The binder covers a largely greasy face of 2-C-methyl-D-erythritol 2,4-cyclodiphosphate synthase from Actinomycetota, a run of β-strands flanked by a loop and dotted with charged residues. The enzyme belongs to a bacterial route to isoprenoids. All structures here were computed, and so was every binding effect; nothing was measured.

Target sequence: MRIGTGFDIHRHKSDIDLFIGTVKIEGPGFIAHSDGDIVAHALIDALLGTVALGDIGDFFPSDDEKWSNASGEELVLIIKDKVYEAGLNIENIDVIVLSNIVNISSIKEKIKTSIAELLEIPPSVVSIKGKTTDGYGVLGEEEASASFVTVLGSIN

Starting binder, a 74-residue minibinder: SEEEEDAEVIDTFLNQAADALADYADFFEEYVKEHGGATEKDLEDFLEFAEVMLEAMMEQLENVMELLRRRRES

The greasy part of the target's surface came mainly from I3, F7, I9, L98, A144, A146 and F148. Around it stood R11, E91, D94 and K131, and the loop brought in T133, D134, Y136, V138 and L139. Two binder helices lay against this face. The first placed V9, F13, A20, Y24 and F27 on it, and the second F49, V52, M53, A56 and M57. In the second helix, Q60 hydrogen-bonded to the target's T150 and to the backbone of D94 and F148. Three modelled salt bridges joined binder E34 to R11, E59 to K131 and R71 to E91.

Each variant was built from the parent, and its substitutions were carried forward only if it was predicted to bind better.

The first variant combined E48Q and M57Y, both in the second helix. E48 rested on the target's T133 with its charge uncomfortably near D134, and M57 sat against F148. The flag on the pair was a possible loss of affinity, so the parent was kept. Q48 still met T133 without the charge clash, and Y57 still met F148. The contacts alone do not explain the predicted drop.

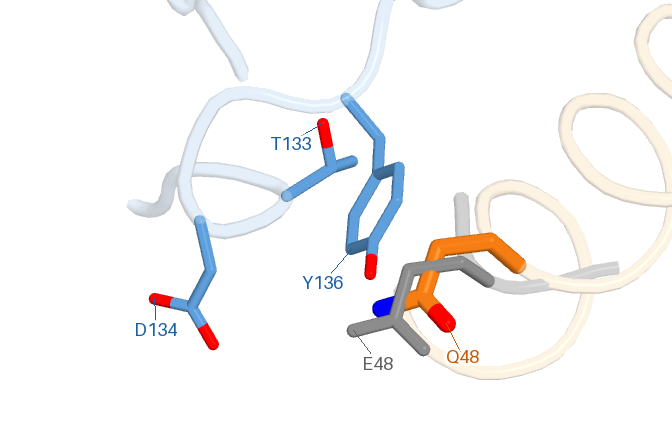
E48Q near the target's T133, D134 and Y136, with the old side chain in gray, the new one in orange and target residues in blue. Dashes in these pictures mark polar contacts in a single prediction; the text follows the consensus of the predictions, so the two can differ.

F27M and N63Y came next. F27, in the first helix, nestled among the target's I9, R11, V138, L139 and A144, while N63, in the second, was only near N92 and D94. The predicted binding call was a loss, and neither substitution was kept. M27 held I9 and R11 and gained H10, but lost V138, L139 and A144. Y63 hydrogen-bonded to N92 and met T150. The whole pose also shifted, so the loss cannot be pinned on one residue, though losing the aromatic ring at 27 may have contributed.

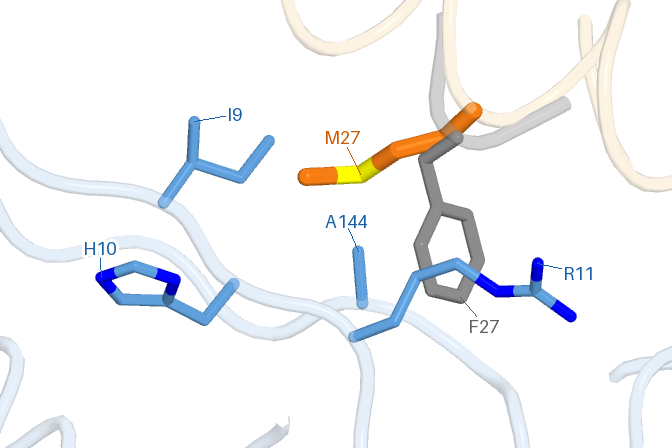
F27M beside the target's I9, H10, R11 and A144, with the old binder laid onto the new pose.

E48N and Q60Y were then made in the same parent. E48 had its contact with T133 and its repulsion from D134; Q60 had its hydrogen bonds and also packed against D94, I96 and F148. With both made, the binder was predicted to grip the target far more loosely than the parent, which therefore stood. N48 hydrogen-bonded to the backbone of T133 and touched Y136. Y60 bonded to N92 instead, giving up all of Q60's hydrogen bonds, and that was probably part of the cost.

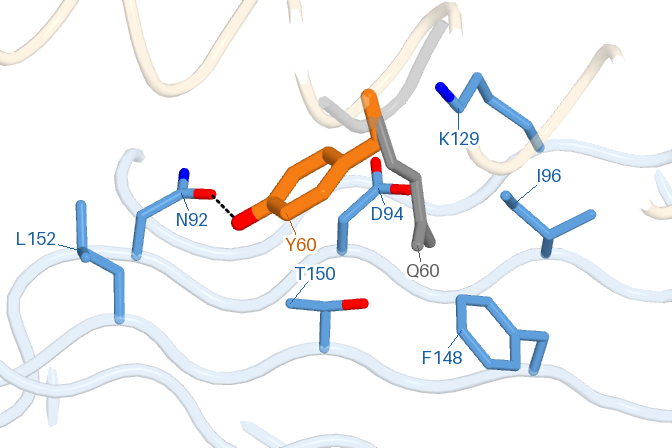
Q60Y among the target's N92, D94, I96, F148 and T150.

M53S and A56P altered two neighbouring contacts in the second helix. M53 covered the target's F7 and L98, and A56 lay on I96 and K131. This form was predicted to grip the target far less tightly, and the parent was unchanged. S53 hardly reached L98, whereas P56 kept both of its contacts. Serine is small and polar and proline tends to disrupt helices, so either could plausibly have been to blame.

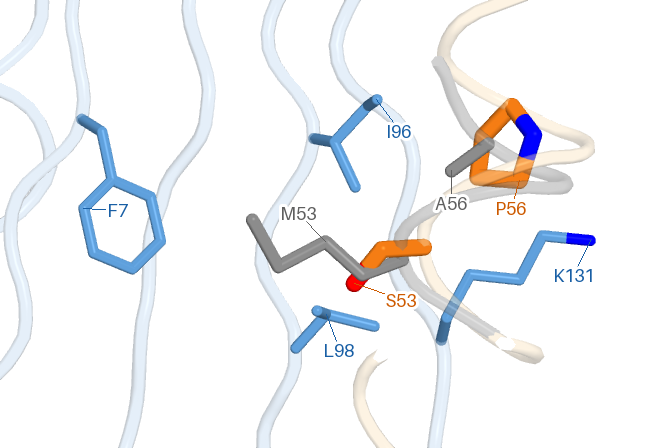
M53S and A56P beside the target's F7, I96, L98 and K131.

F49K was paired with M57L. F49, in the second helix, packed against the target's L98, T133, V138 and A146; M57 had F148. The flag was a possible no-op for affinity, and the parent was retained. L57 still covered F148. K49 kept L98 and T133, lost V138 and A146, and formed a salt bridge with the target's E143, which may have repaid the lost greasy contact.

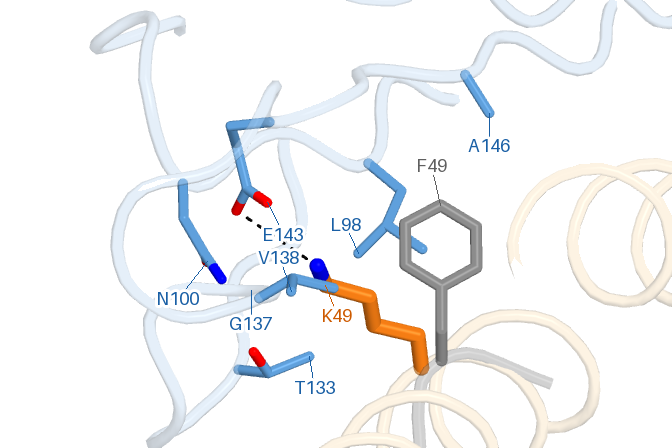
F49K near the target's L98, T133, V138, E143 and A146.

F27Y was tried with E48Y. F27 still filled its place between I9, R11, V138, L139 and A144, and E48 still sat by T133 and D134. The predicted binding call was a loss, leaving the parent in place. Y27 kept every contact except A144. Y48 met T133 and Y136 and hydrogen-bonded to D134. The added hydroxyl at 27 may have suited the greasy surroundings poorly, but the variant did not separate the two changes.

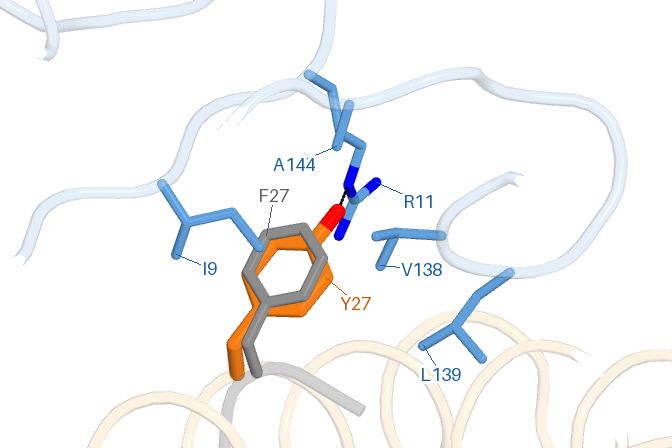
F27Y, made alongside E48Y, near the target's I9, R11, V138, L139 and A144.

The same F27Y was next joined to A56F, which put a large ring where a small alanine had rested on the target's I96 and K131. Once both were made, the binder was expected to hold the target much more loosely than the parent, and neither went forward. Y27 lost V138 and A144. F56 met D94, I96 and F148 but left K131, and Q60 lost its hydrogen bond to the backbone of D94. The larger side chain probably crowded its surroundings.

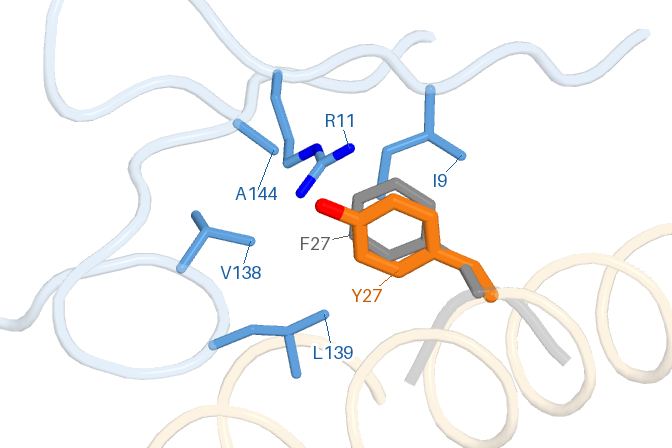
F27Y, made alongside A56F, near the target's I9, R11, V138, L139 and A144.

F49H and L67W followed, both in the second helix. F49 had its contacts with L98, T133, V138 and A146, and L67, near the helix's far end, lay on the target's N92 and L152. The double variant was predicted to grip the target less tightly, so the parent stayed. H49 kept only L98 and T133. W67 stretched over M1, E91 and L152. Histidine is more polar than phenylalanine, and here it found no charged partner as K49 had, which may account for some of the loss.

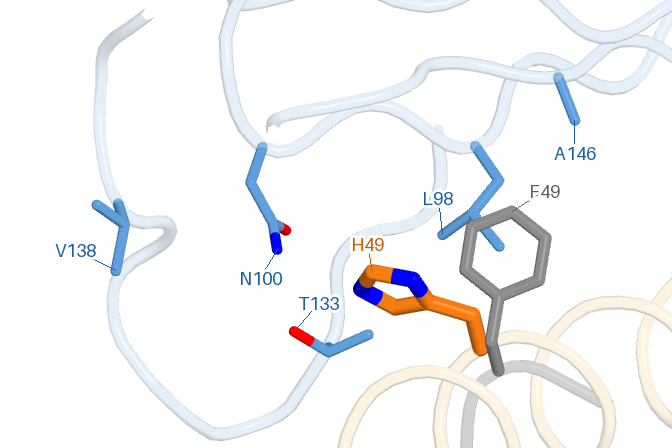
F49H near the target's L98, T133, V138 and A146.

Y31F and D45G touched the loop side of the interface. Y31, late in the first helix, packed on the target's L139; D45, early in the second, lay on Y136 and G137. The flag was a possible affinity gain, and both substitutions entered the parent. F31 kept L139, while G45 barely met Y136 and G137. Losing a hydroxyl beside greasy L139 may have helped, but D45G was not tested apart from it.

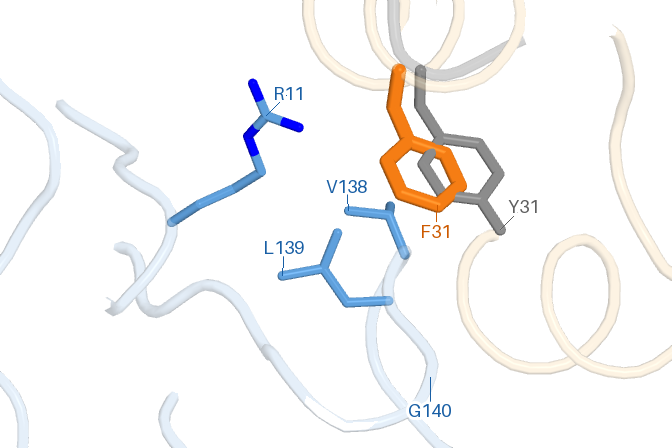
Y31F near the target's R11, V138, L139 and G140.

In this new parent, Q16G and V52A trimmed one side chain from each helix. Q16 hydrogen-bonded to the target's T5 and to its backbone, and V52 packed on L98, K131 and T133. The predicted binding call was no change, and the parent was left alone. G16 kept only a faint touch on T5 and F148, and A52 was similarly slight against L98, T132 and T133. E48 no longer sat close to D134, and that eased repulsion might have offset some of the lost contact.

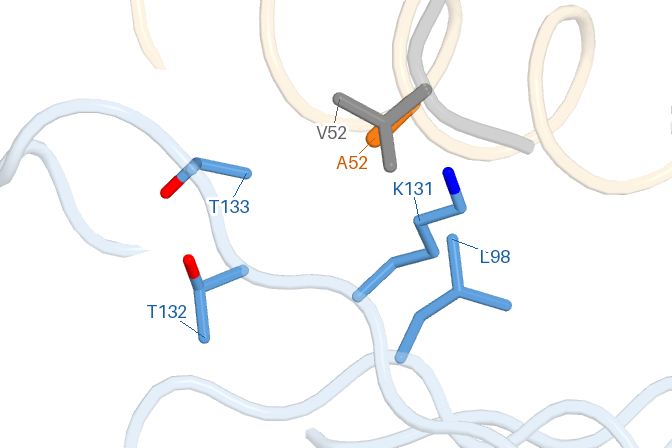
V52A near the target's L98, K131, T132 and T133.

D11A and Q60S were made together. D11, in the first helix, had no steady contact with the target, while Q60 had its hydrogen bonds to T150 and the backbone of D94 and F148. With both in place, the binder was predicted to grip the target more loosely than the parent, which was kept. A11 also made no contact. S60 bonded to D94 and T150 but lost the backbone bonds and the packing on I96 and F148, probably because serine is too short.

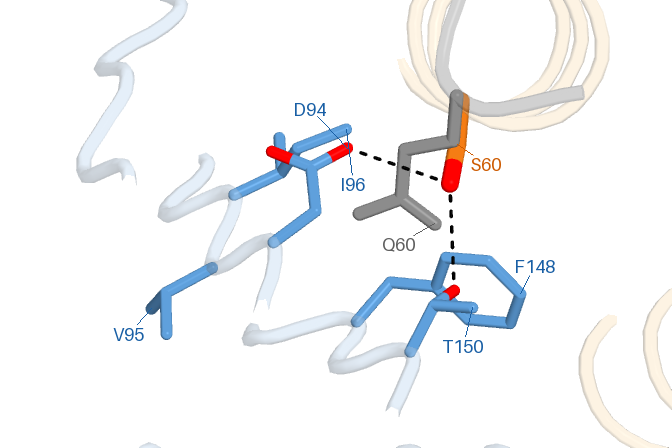
Q60S near the target's D94, I96, F148 and T150.

A20G was combined with F27Y in the first helix. A20 sat on the target's F7 and F148, and F27 in this parent met I9, H10, R11 and A144. That form was predicted to grip far less tightly, and the parent did not change. G20 scarcely touched F7, and Y27 kept I9 and R11 but lost H10 and A144. Glycine's missing methyl group and tyrosine's extra hydroxyl could each have weakened greasy contact.

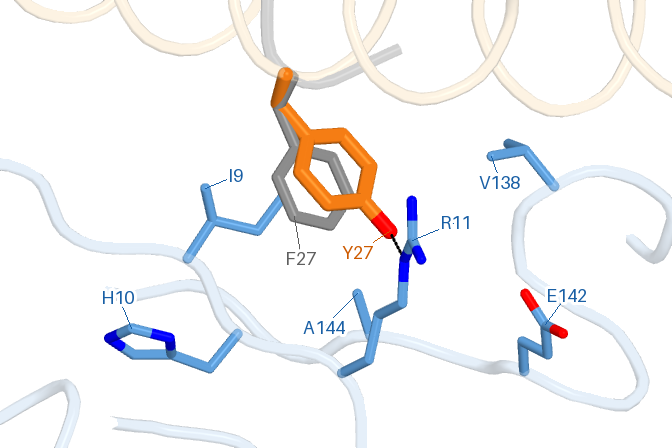
F27Y, made alongside A20G, near the target's I9, H10, R11 and A144.

H35Y and L67T changed the ends of the two helices. H35, at the end of the first, came only loosely near the target's R11; L67 covered N92 and L152. The flag was a possible no-op for affinity, and the parent remained. Y35 lay loosely near R11 and E142, and T67 held L152 but not N92. The retained contact with L152 may be why so little changed.

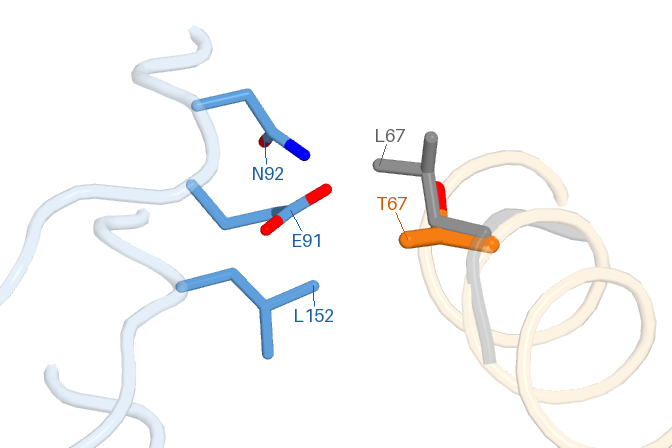
L67T near the target's E91, N92 and L152.

Q16T and R71W were next. Q16 had its two hydrogen bonds at T5, and R71, near the end of the second helix, packed on the target's M1. The predicted binding call was no change, so the parent was kept. T16 still bonded to T5 and packed on it, losing only the bond to its backbone. W71 covered M1 and E91. The surviving polar contact at T5 may have helped hold the prediction level.

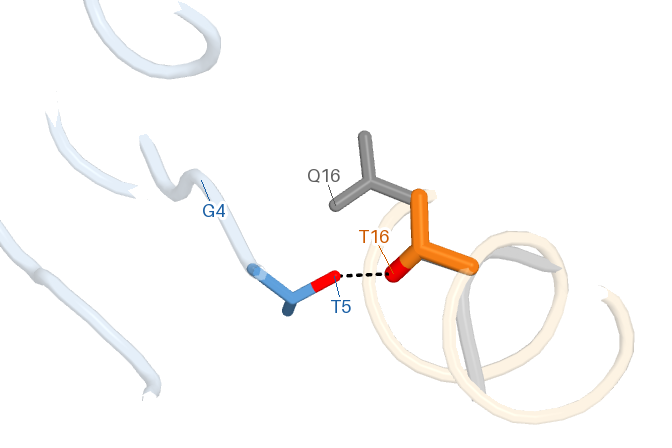
Q16T near the target's G4 and T5.

A20F and M53V reshaped the greasy centre from both helices. A20 rested against the target's F7 and F148, and M53 against F7 and L98. With the two made, the binder was expected to grip the target far more loosely than the parent, which held its place. F20 kept F7 but lost F148; V53 kept L98, swapped F7 for F148, and is shorter than methionine. The large ring at 20 probably fitted badly where alanine had been.

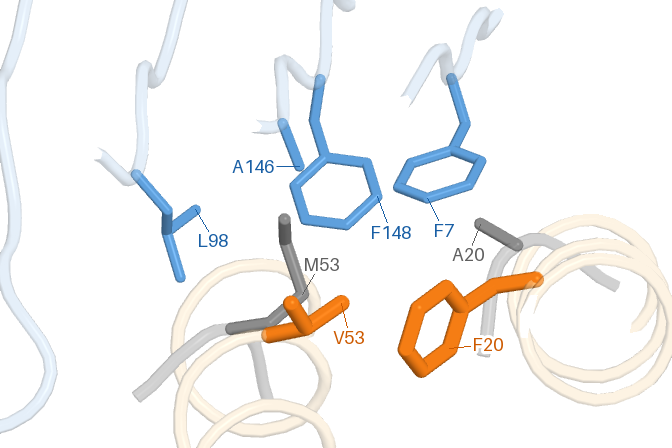
A20F and M53V near the target's F7, L98, A146 and F148.

F13Y and Q16Y sat one turn apart in the first helix. F13 packed on the target's I3, T5, F148 and T150, and Q16 bonded to T5. This form was predicted to grip the target less tightly, and the parent was retained. Y13 lost T150. Y16 packed on G4 and T5 without either hydrogen bond. Q16G had also lost those bonds with no predicted penalty, so tyrosine's bulk at 16 or its hydroxyl at 13 is the likelier cause.

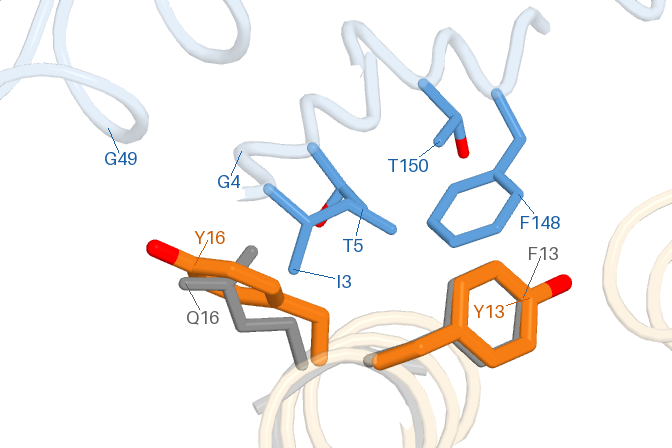
F13Y and Q16Y near the target's I3, G4, T5, F148 and T150.

Y24A and E59D shortened one side chain in each helix. Y24 lay on the target's F7 and I9, and E59 formed a salt bridge with K131. The flag was a possible affinity gain, and both substitutions joined the parent. A24 kept F7 alone, and D59 had no steady contact. F49 now reached I9 and M53 reached I96, though they gave up T133 and F7 respectively. The smaller residue at 24 may have made room for F49, but the share owed to E59D is unknown.

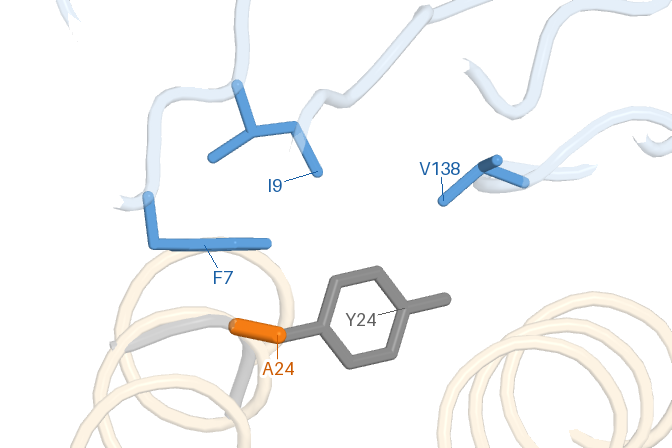
Y24A near the target's F7, I9 and V138.

The best design overall was therefore the start with Y31F, D45G, Y24A and E59D. It was predicted to bind far more tightly than the start, with a confidently modelled interface.

Best design: SEEEEDAEVIDTFLNQAADALADAADFFEEFVKEHGGATEKDLEGFLEFAEVMLEAMMDQLENVMELLRRRRES

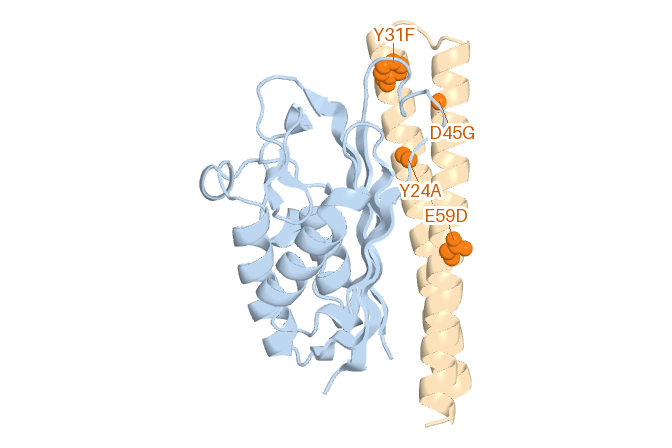
The whole complex, with the target in pale blue, the binder in pale orange and the side chains that differ from the start as orange spheres.

The predictions favor a binder that lays two greasy helices on this target. Position 27 should stay phenylalanine: methionine and tyrosine all came with predicted losses and lost the contact with A144, though always beside another substitution. Position 20 wants alanine, since both glycine and phenylalanine accompanied large losses, and position 56 likewise favors alanine over proline or phenylalanine. Methionine suits 53 better than serine or valine did in their pairs. At 57, leucine was tolerated in its pair, while tyrosine came with a loss.

Q60 looks like the key polar contact: tyrosine and serine both lost its bonds to the backbone of D94 and F148, and both variants fell. Position 16 is more forgiving, accepting glycine or threonine but not, in its pair, tyrosine. Phenylalanine at 31 and alanine at 24 are favored, with the credit shared with D45G and E59D. The salt bridge from 59 to K131 seems dispensable, as the better design lacked it. Near D134, removing the like charge of E48 brought no predicted gain in any pair. What to avoid, then, is extra hydroxyls or bulk in the greasy centre, and any trade of Q60 for a side chain that cannot keep its bonds.